Interviewer: An arginine, long and positively charged, sits among the methionine, leucine and tyrosine side chains of a helical surface on our target, a helix-turn-helix domain-containing protein from Burkholderia.

The target sequence is: MEAPFFERTPSERVRVAATWIAANIERHITIAQAATVAAMSERSFARHFSRTFGMPPVDYIARTRLMRARYLLASTELSIKSVARHSGFGSGEHLARTFRRMLGQSPTEYRRRATTEKVAETC

The starting binder, an antibody Fv, is: VH: EVQLVQSGAEVKKPGESLKISCKGSGYTFTSYWIGWVRQMPGKGLEWMGIINPGDSDTRYSPSFQGQVTISADKSITTAYLQWSSLKASDTAMYYCARSENFFHFDYWGQGTLVTVSS VL: DIVMTQTPLSSPVTLGQPASISCRSSYSFVAPFLALFVSWLQQRPGQPPRLLIYDVSNRASGVPDRFSGSGAGTDFTLKISRVEAEDVGVYYCMQSAGMPYTFGGGTKVEIK

Structure prediction before any mutation:
């Protein structure tokens, strides 16, 4: 017998919240909002989220924003300021700081590498 | 030129301890995570865990939690995978790999073959 | 755990002909930028894995342009436009969106 259609595991519910985070990444996101999407208290959400994803929700949000920024840097010519705005960082300074902390390079250096790799491929 | 050089092959008996190493060079060791991947003979790849050598933040696959210890010594740019008591089922190839903060494994070590038999 | 299911298990190919490898995820990468957590590895016989494709479609340094990756949602594809003898080996897809990181079961490309 399959589980009742309204019953999901904590792991399944936090994965729904992770999908919601990605869909709303450009906006201000609170842990309370994400926990509501998962139908959990904030404490329960943080615990199950960390168990499921191996990191706290705030780190997941930061990582997801970095991934959107990497996407925009590689696929557009938006300024660093515009990339930051469209990735949910708020400022180019915050984007650059987070990029260095988590990826060991600046957004400009990342864009240059991605562009250089594309040029090398076409030659 | 980023390199991950692993320690040599090991032949061990069940119950023995073992610590294998992965030395990184050609990059800032503490800026990247080091992951460990098992490949049993003739099988696919299994992620075991990952460590940040800068602060020793270590995360394990549930399948390997409590079975192995992952550590690093940043002063000699080396990560380690360790067993306190080997089993025959630990016979496998073990790879270390560098990760840009959980995104993908961009450089891989040459592998360390561990053989555990009576 | 996010399950990555690869097909086919074996892909015997005539030299110079295309090969196509499929990877299906149990987790849907609805937003396009989330697919950047999907990568492909190549393992030649007797060698360690090597990064082939990262961020769904970006070739790693030194990877020939006959390799291409694509995908969205739950479905990801690695294509080799013209298989060469050096392409023999096992190919794995991988996800790093959540722990544990998981690999597909592998697809063996061989020359028939």
């Amino acid at each position: 017998m399959e589980a009742p259609f309204f019953e999901r595991t904590p792991s399944e519910r936090v994965r729904v919240a992770a999908t919601w985070i990605a869909a709303n990444i450009e906006r201000h996101i609170t842990i309370a909002q994400a926990a509501t999407v998962a139908a959990m208290s904030e404490r329960s959400f943080a615990r199950h989220f960390s168990r499921t994803f191996g990191m706290p929700p705030v780190d997941y949000i930061a990582r997801t924003r970095l991934m959107r920024a990497r996407y925009l840097l590689a696929s557009t010519e938006l300024s660093i300021k515009s990339v930051a705005r469209h990735s949910g960082f708020g400022s180019g300074e915050h984007l650059a700081r987070t990029f260095r902390r988590m990826l060991g390079q600046s957004p400009t250096e990342y864009r240059r590498r991605a562009t250089t790799e594309k040029v090398a491929e076409t030659c | 030129e980023v390199q991950l050089v692993q320690s040599g092959a090991e032949v061990k008996k069940p119950g023995e301890s073992l610590k294998i190493s992965c030395k990184g060079s050609g990059y800032t060791f503490t800026s990247y995570w080091i992951g460990w991947v098992r490949q049993m003979p003739g099988k696919g790849l299994e992620w075991m865990g990952i460590i940040n050598p800068g602060d020793s933040d270590t995360r394990y696959s549930p399948s390997f939690q409590g079975q192995v210890t992952i550590s690093a010594d940043k002063s000699i740019t080396t990560a380690y995978l360790q067993w306190s008591s080997l089993k025959a089922s630990d016979t496998a190839m073990y790879y270390c790999a560098r990760s840009e903060n959980f995104f993908h494994f961009d450089y891989w070590g040459q592998g360390t073959l561990v053989t555990v038999s009576s | 755990d996010i399950v990555m299911t690869q097909t086919p298990l074996s892909s015997p190919v005539t030299l110079g002909q295309p090969a196509s490898i499929s990877c299906r995820s149990s987790y849907s990468f609805v937003a396009p930028f989330l697919a950047l957590f999907v990568s492909w590895l190549q393992q030649r016989p007797g060698q360690p894995p090597r990064l082939l494709i990262y961020d769904v479609s970006n070739r790693a340094s030194g990877v020939p342009d006959r390799f291409s990756g694509s995908g969205a949602g739950t479905d990801f594809t690695l294509k080799i436009s013209r298989v060469e003898a050096e392409d023999v080996g096992v190919y794995y897809c991988m996800q790093s969106a959540g722990m544990p990181y998981t690999f597909g079961g592998g697809t063996k490309v061989e020359i028939k």

Designer: That residue is Arg70. Numbering is sequential along each chain, with no antibody scheme. Binder residues are marked heavy or light, and all others are the target's. Every structure here, and every rise, fall or standstill in binding, is computed rather than measured.

Interviewer: Is heavy N101F an upgrade over the start?

Designer: No, it's predicted to be a sideways move. Neither version settles into a reliable pose, so contacts can't explain this CDR-H3 result. The start remains the running best.

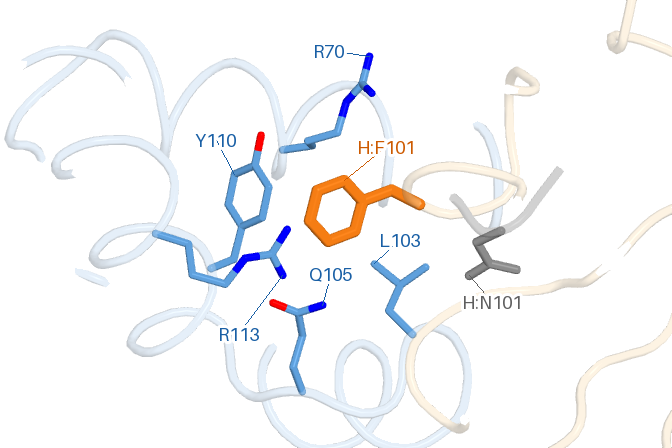
Heavy N101F is overlaid near target Arg70, Leu103 and Tyr110, with the old side chain gray, the new one orange and the target blue. In every panel, a dashed line is a polar contact in that particular model; some don't hold up in repeat predictions, and the text doesn't count them.

Interviewer: What happens to binding with heavy R59Y?

Designer: Predicted binding decreases, so the arginine stays. This CDR-H2 substitution trades a positive charge for an aromatic ring, but the binder's placement is too uncertain to say why that hurts.

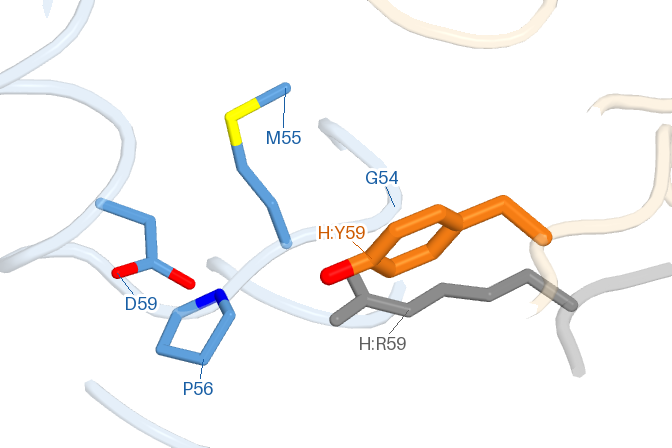
Heavy R59Y is shown with target Gly54, Met55, Pro56 and Asp59.

Interviewer: Is heavy E100D/light F37P a gain, a loss or neutral?

Designer: A predicted loss, and both are dropped. One shortens an acid in CDR-H3, and the other puts a backbone-constraining proline into CDR-L1. There's still no dependable pose, and neither can be blamed alone.

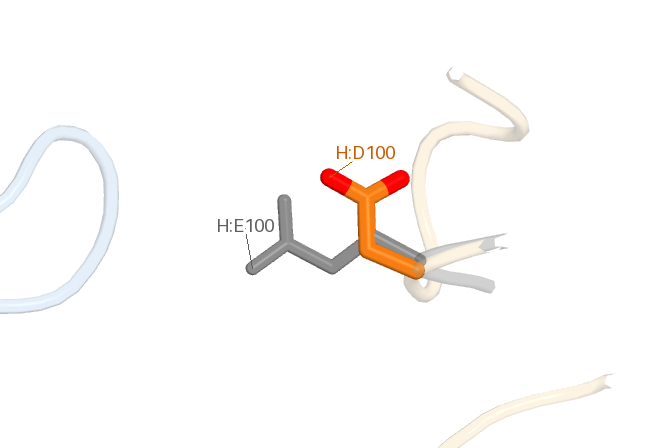
Heavy E100D is overlaid with no target residue near enough to draw.

Interviewer: Is binding impaired by heavy F103T/light A97L?

Designer: Not at all; it's enhanced in the model, and this becomes the running best. A defined pose emerges. Heavy Thr103, in CDR-H3, rests against Met67 and Arg70, hydrogen bonding to the latter. Light Leu97, in CDR-L3, lies against Tyr60 and makes a backbone hydrogen bond to Arg63. Threonine may fit more easily while leucine adds hydrophobic cover, but this round can't divide the credit.

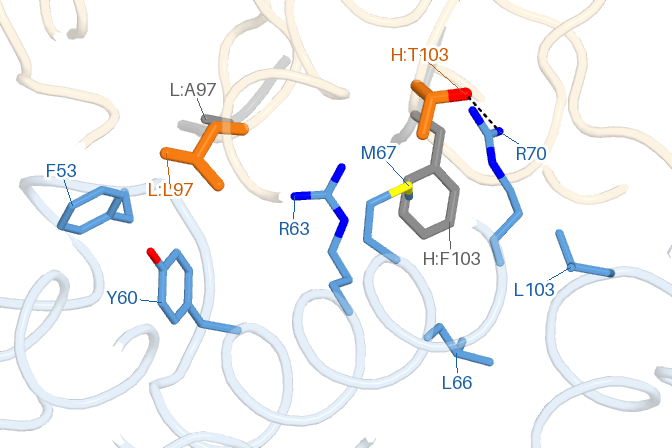
Heavy F103T/light A97L appears with target Tyr60, Arg63, Met67 and Arg70.

Interviewer: Is light D55W an upgrade over the running best?

Designer: No, it's a large predicted downgrade. Light Asp55, in CDR-L2, forms a salt bridge with Arg70, and with tryptophan the pose becomes unreliable. The arginine probably needs its opposite charge, and the aspartate stays.

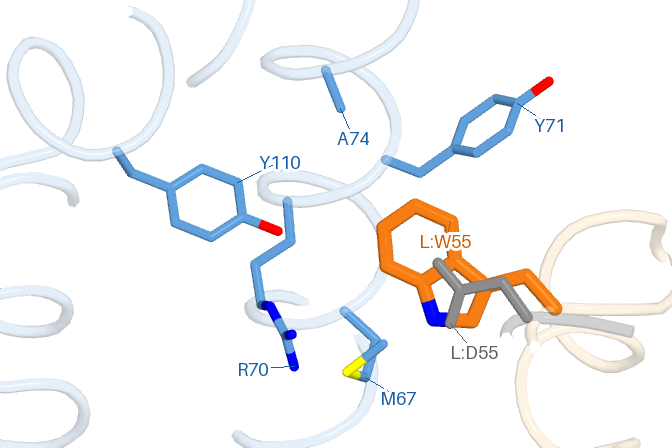
Light D55W is shown with target Met67, Arg70 and Tyr71.

Interviewer: Suppose heavy N101F goes into the present running best. What happens?

Designer: Predicted binding increases greatly, and the substitution is kept. Heavy Asn101 touches only Leu103, whereas phenylalanine nestles among Leu66, Met67, Arg70, Phe99 and Leu103, a largely hydrophobic patch suited to a nonpolar ring. Heavy Glu100 gains a hydrogen bond to Tyr110, though heavy Thr103 loses its bond to Arg70. Since the same substitution is neutral in the start, its benefit apparently depends on one or both of heavy F103T/light A97L.

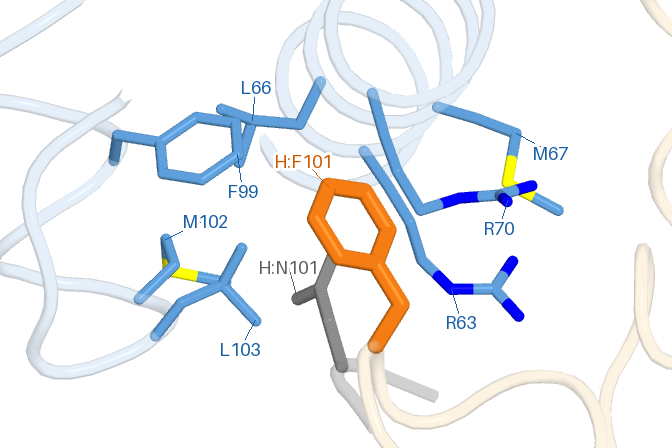
Heavy N101F appears with target Leu66, Met67, Arg70, Phe99 and Leu103.

Interviewer: How would you label heavy H104Y: gain, loss or neutral?

Designer: Neutral, by prediction. Either ring at this CDR-H3 position only grazes Arg70, so there seems little to win or lose. The histidine stays.

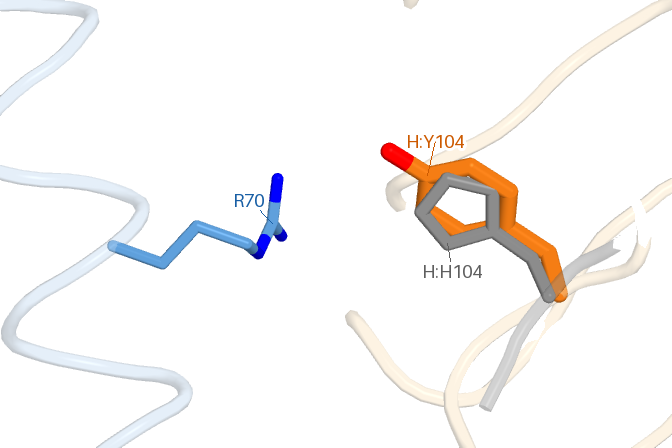
Heavy H104Y is shown beside target Arg70.

Interviewer: Does heavy F101Y impair binding?

Designer: Yes, it's predicted to, so phenylalanine remains. Tyrosine holds on to Leu66 and Leu103 but loses Met67, Arg70 and Phe99, and heavy Glu100 loses its hydrogen bond to Tyr110. The added hydroxyl probably sits poorly in such nonpolar surroundings.

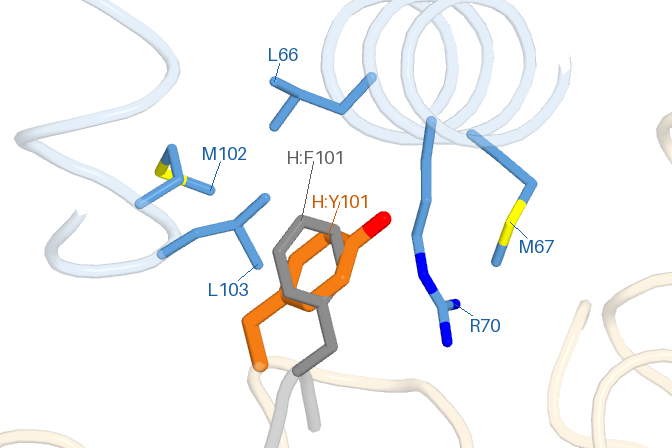
Heavy F101Y is overlaid near target Leu66, Met67, Arg70 and Leu103.

Interviewer: Would heavy R59F be an upgrade?

Designer: No, the model makes it a steep downgrade, and it's discarded. Heavy Arg59 forms a salt bridge with target Asp59, which phenylalanine can't do, and the pose loses definition. Both aromatics tried here fare worse, suggesting that a flexible, charged side chain suits this spot better.

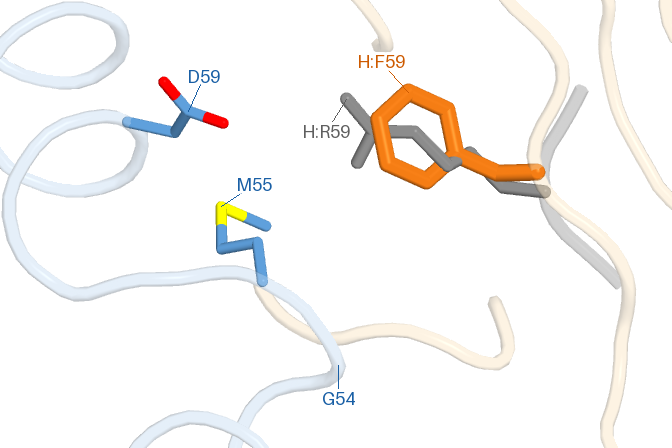
Heavy R59F appears with target Gly54, Met55 and Asp59.

Interviewer: What does light L34Y do to binding?

Designer: Computed binding decreases sharply, so leucine stays. Light Leu34, in CDR-L1, leans on Ala22. Tyrosine keeps that contact, reaches Tyr60, and hydrogen bonds to it and to the backbones of Ala18 and Thr19. However, heavy Glu100 loses Tyr110, and heavy Phe102 loses its backbone hydrogen bond to Arg63. The larger residue may win local contacts at the expense of CDR-H3's fit.

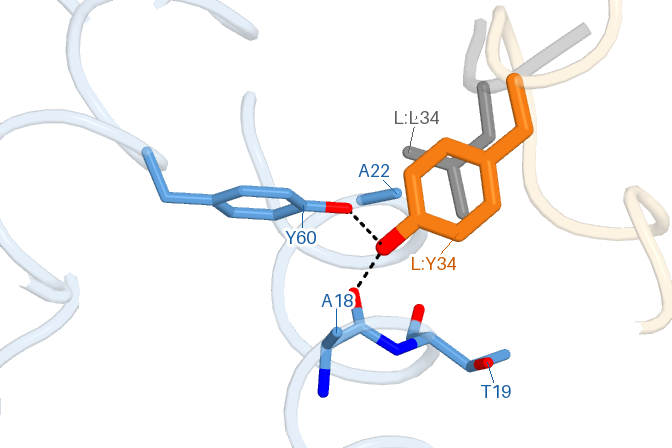
Light L34Y is shown with target Ala18, Thr19, Ala22 and Tyr60.

Interviewer: Gain, loss or neutral for light L34M/F37S?

Designer: A large predicted loss, and neither is kept. Methionine meets Ala22 as leucine does. Light Phe37 presses against Arg63 and Met67, whereas serine only brushes Met67, and heavy Phe101 loses Arg70 and Phe99. Removing the ring is the likelier cause, though it isn't tested alone.

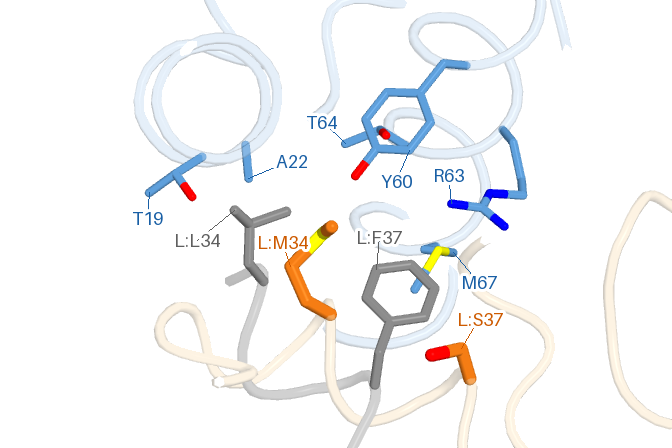
Light L34M/F37S appears with target Ala22, Arg63 and Met67.

Interviewer: Is binding impaired by light L36G?

Designer: No, it's predicted to be enhanced, giving a new running best. Light Leu36 sits against Met67 and Tyr71, while glycine scarcely reaches Met67 and Arg70. Elsewhere in CDR-L1, light Tyr27 gains Ala18 and light Phe33 gains Met67, although other contacts go, including heavy Arg59's salt bridge. Glycine may let the loop settle differently, but the contacts alone don't explain the improvement.

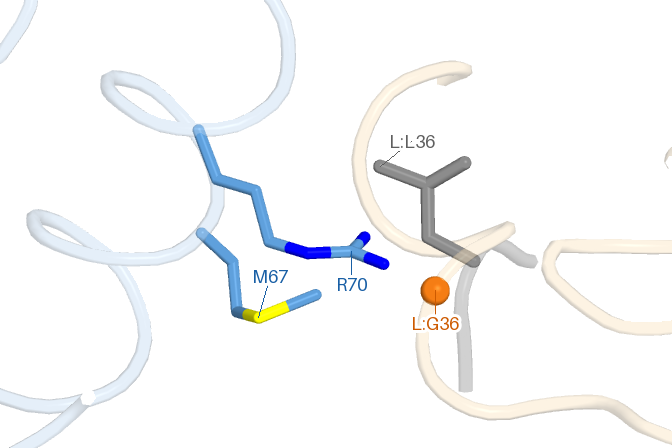
Light L36G is overlaid near target Met67 and Arg70.

Interviewer: Is light S96E an upgrade on that?

Designer: No, it's a predicted downgrade, so serine stays. Both residues make the same backbone hydrogen bond from CDR-L3 to Arg63. Heavy Arg59's salt bridge returns, but light Tyr27 loses Ala18 and its bond to the Thr19 backbone, so the cost may be indirect.

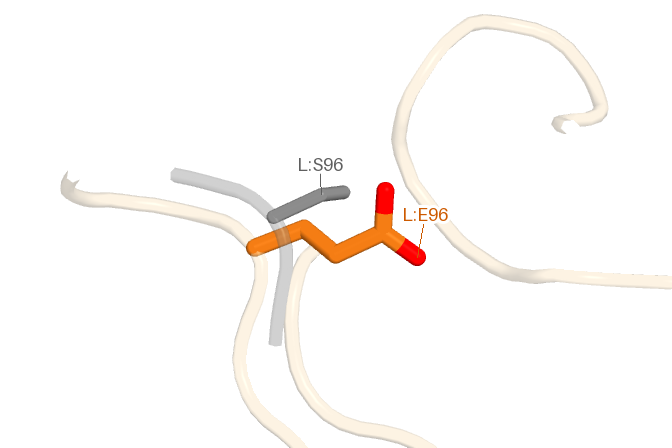
Light S96E is shown with no target residue close enough to include.

Interviewer: If light Y54F/D55Y is introduced, what happens?

Designer: Modelled binding falls steeply, and both are dropped. Light Tyr54, in the framework, only skims Arg70 and Glu117, and phenylalanine makes no lasting contact. Light Tyr55 lies against Met67 and Arg70, replacing the salt bridge to that arginine with a hydrogen bond. Light Phe33 also loses Arg68 and Tyr71. Together with light D55W, this points to the missing charge, though light Y54F may contribute.

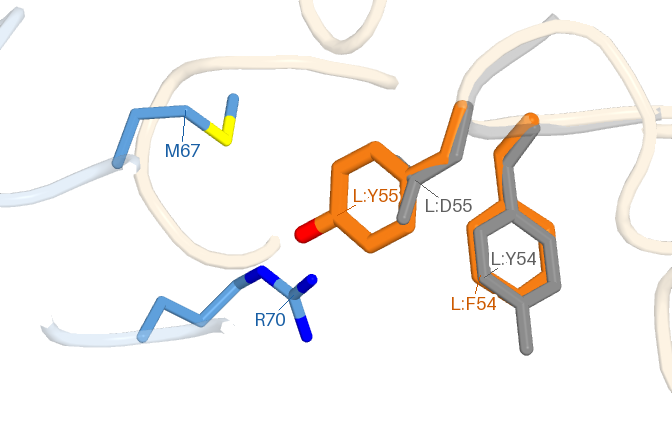
Light Y54F/D55Y is overlaid near target Met67 and Arg70.

Interviewer: Which label fits heavy T103W: gain, loss or neutral?

Designer: Loss, as predicted, so threonine stays. Heavy Thr103 now contacts Met67, and tryptophan adds Arg70, but light Tyr27 loses Ala18. Bulk here may shift the binder, which would also fit the earlier improvement in the round that removes this position's phenylalanine.

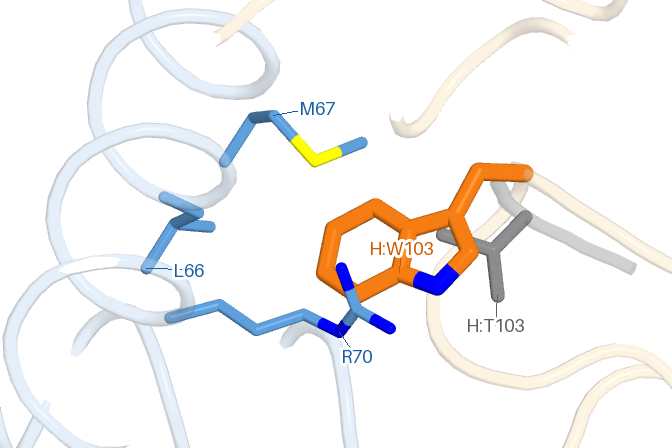
Heavy T103W appears with target Leu66, Met67 and Arg70.

Interviewer: Which variant ranks highest overall?

Designer: The one carrying heavy N101F/F103T and light L36G/A97L. It's predicted to bind far better than the start, with a confidently modelled interface.

Its sequence is: VH: EVQLVQSGAEVKKPGESLKISCKGSGYTFTSYWIGWVRQMPGKGLEWMGIINPGDSDTRYSPSFQGQVTISADKSITTAYLQWSSLKASDTAMYYCARSEFFTHFDYWGQGTLVTVSS VL: DIVMTQTPLSSPVTLGQPASISCRSSYSFVAPFLAGFVSWLQQRPGQPPRLLIYDVSNRASGVPDRFSGSGAGTDFTLKISRVEAEDVGVYYCMQSLGMPYTFGGGTKVEIK

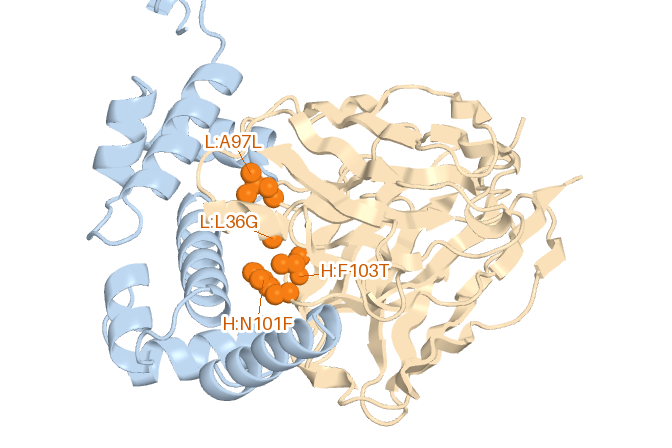
The final complex shows the target in pale blue and the binder in pale orange, with side chains that differ from the start as orange spheres.

Interviewer: So what does this target want from a binder?

Designer: The predictions favor hydrophobic cover for its helices, with acids facing Arg70. In the final model, heavy Phe101 meets Met102 and Leu103, heavy Phe102 covers Arg63, Leu66 and Met67, and light Phe33 stretches from Ala22 to Tyr71. Light Phe37 and a small heavy Thr103 also touch Met67, light Leu97 covers Tyr60, and light Tyr27 hydrogen bonds to Thr19. Light Asp55 pairs with Arg70, and heavy Glu100 with both Arg70 and Arg113. For heavy Phe102, light Phe33 and light Tyr27, contacts are the only evidence.

The predictions also prefer glycine to leucine at light 36. They disfavor tyrosine at heavy 101 or light 34, glutamate at light 96, and aromatic rings at heavy 59, heavy 103 or light 55, even where the larger side chain makes more contacts of its own.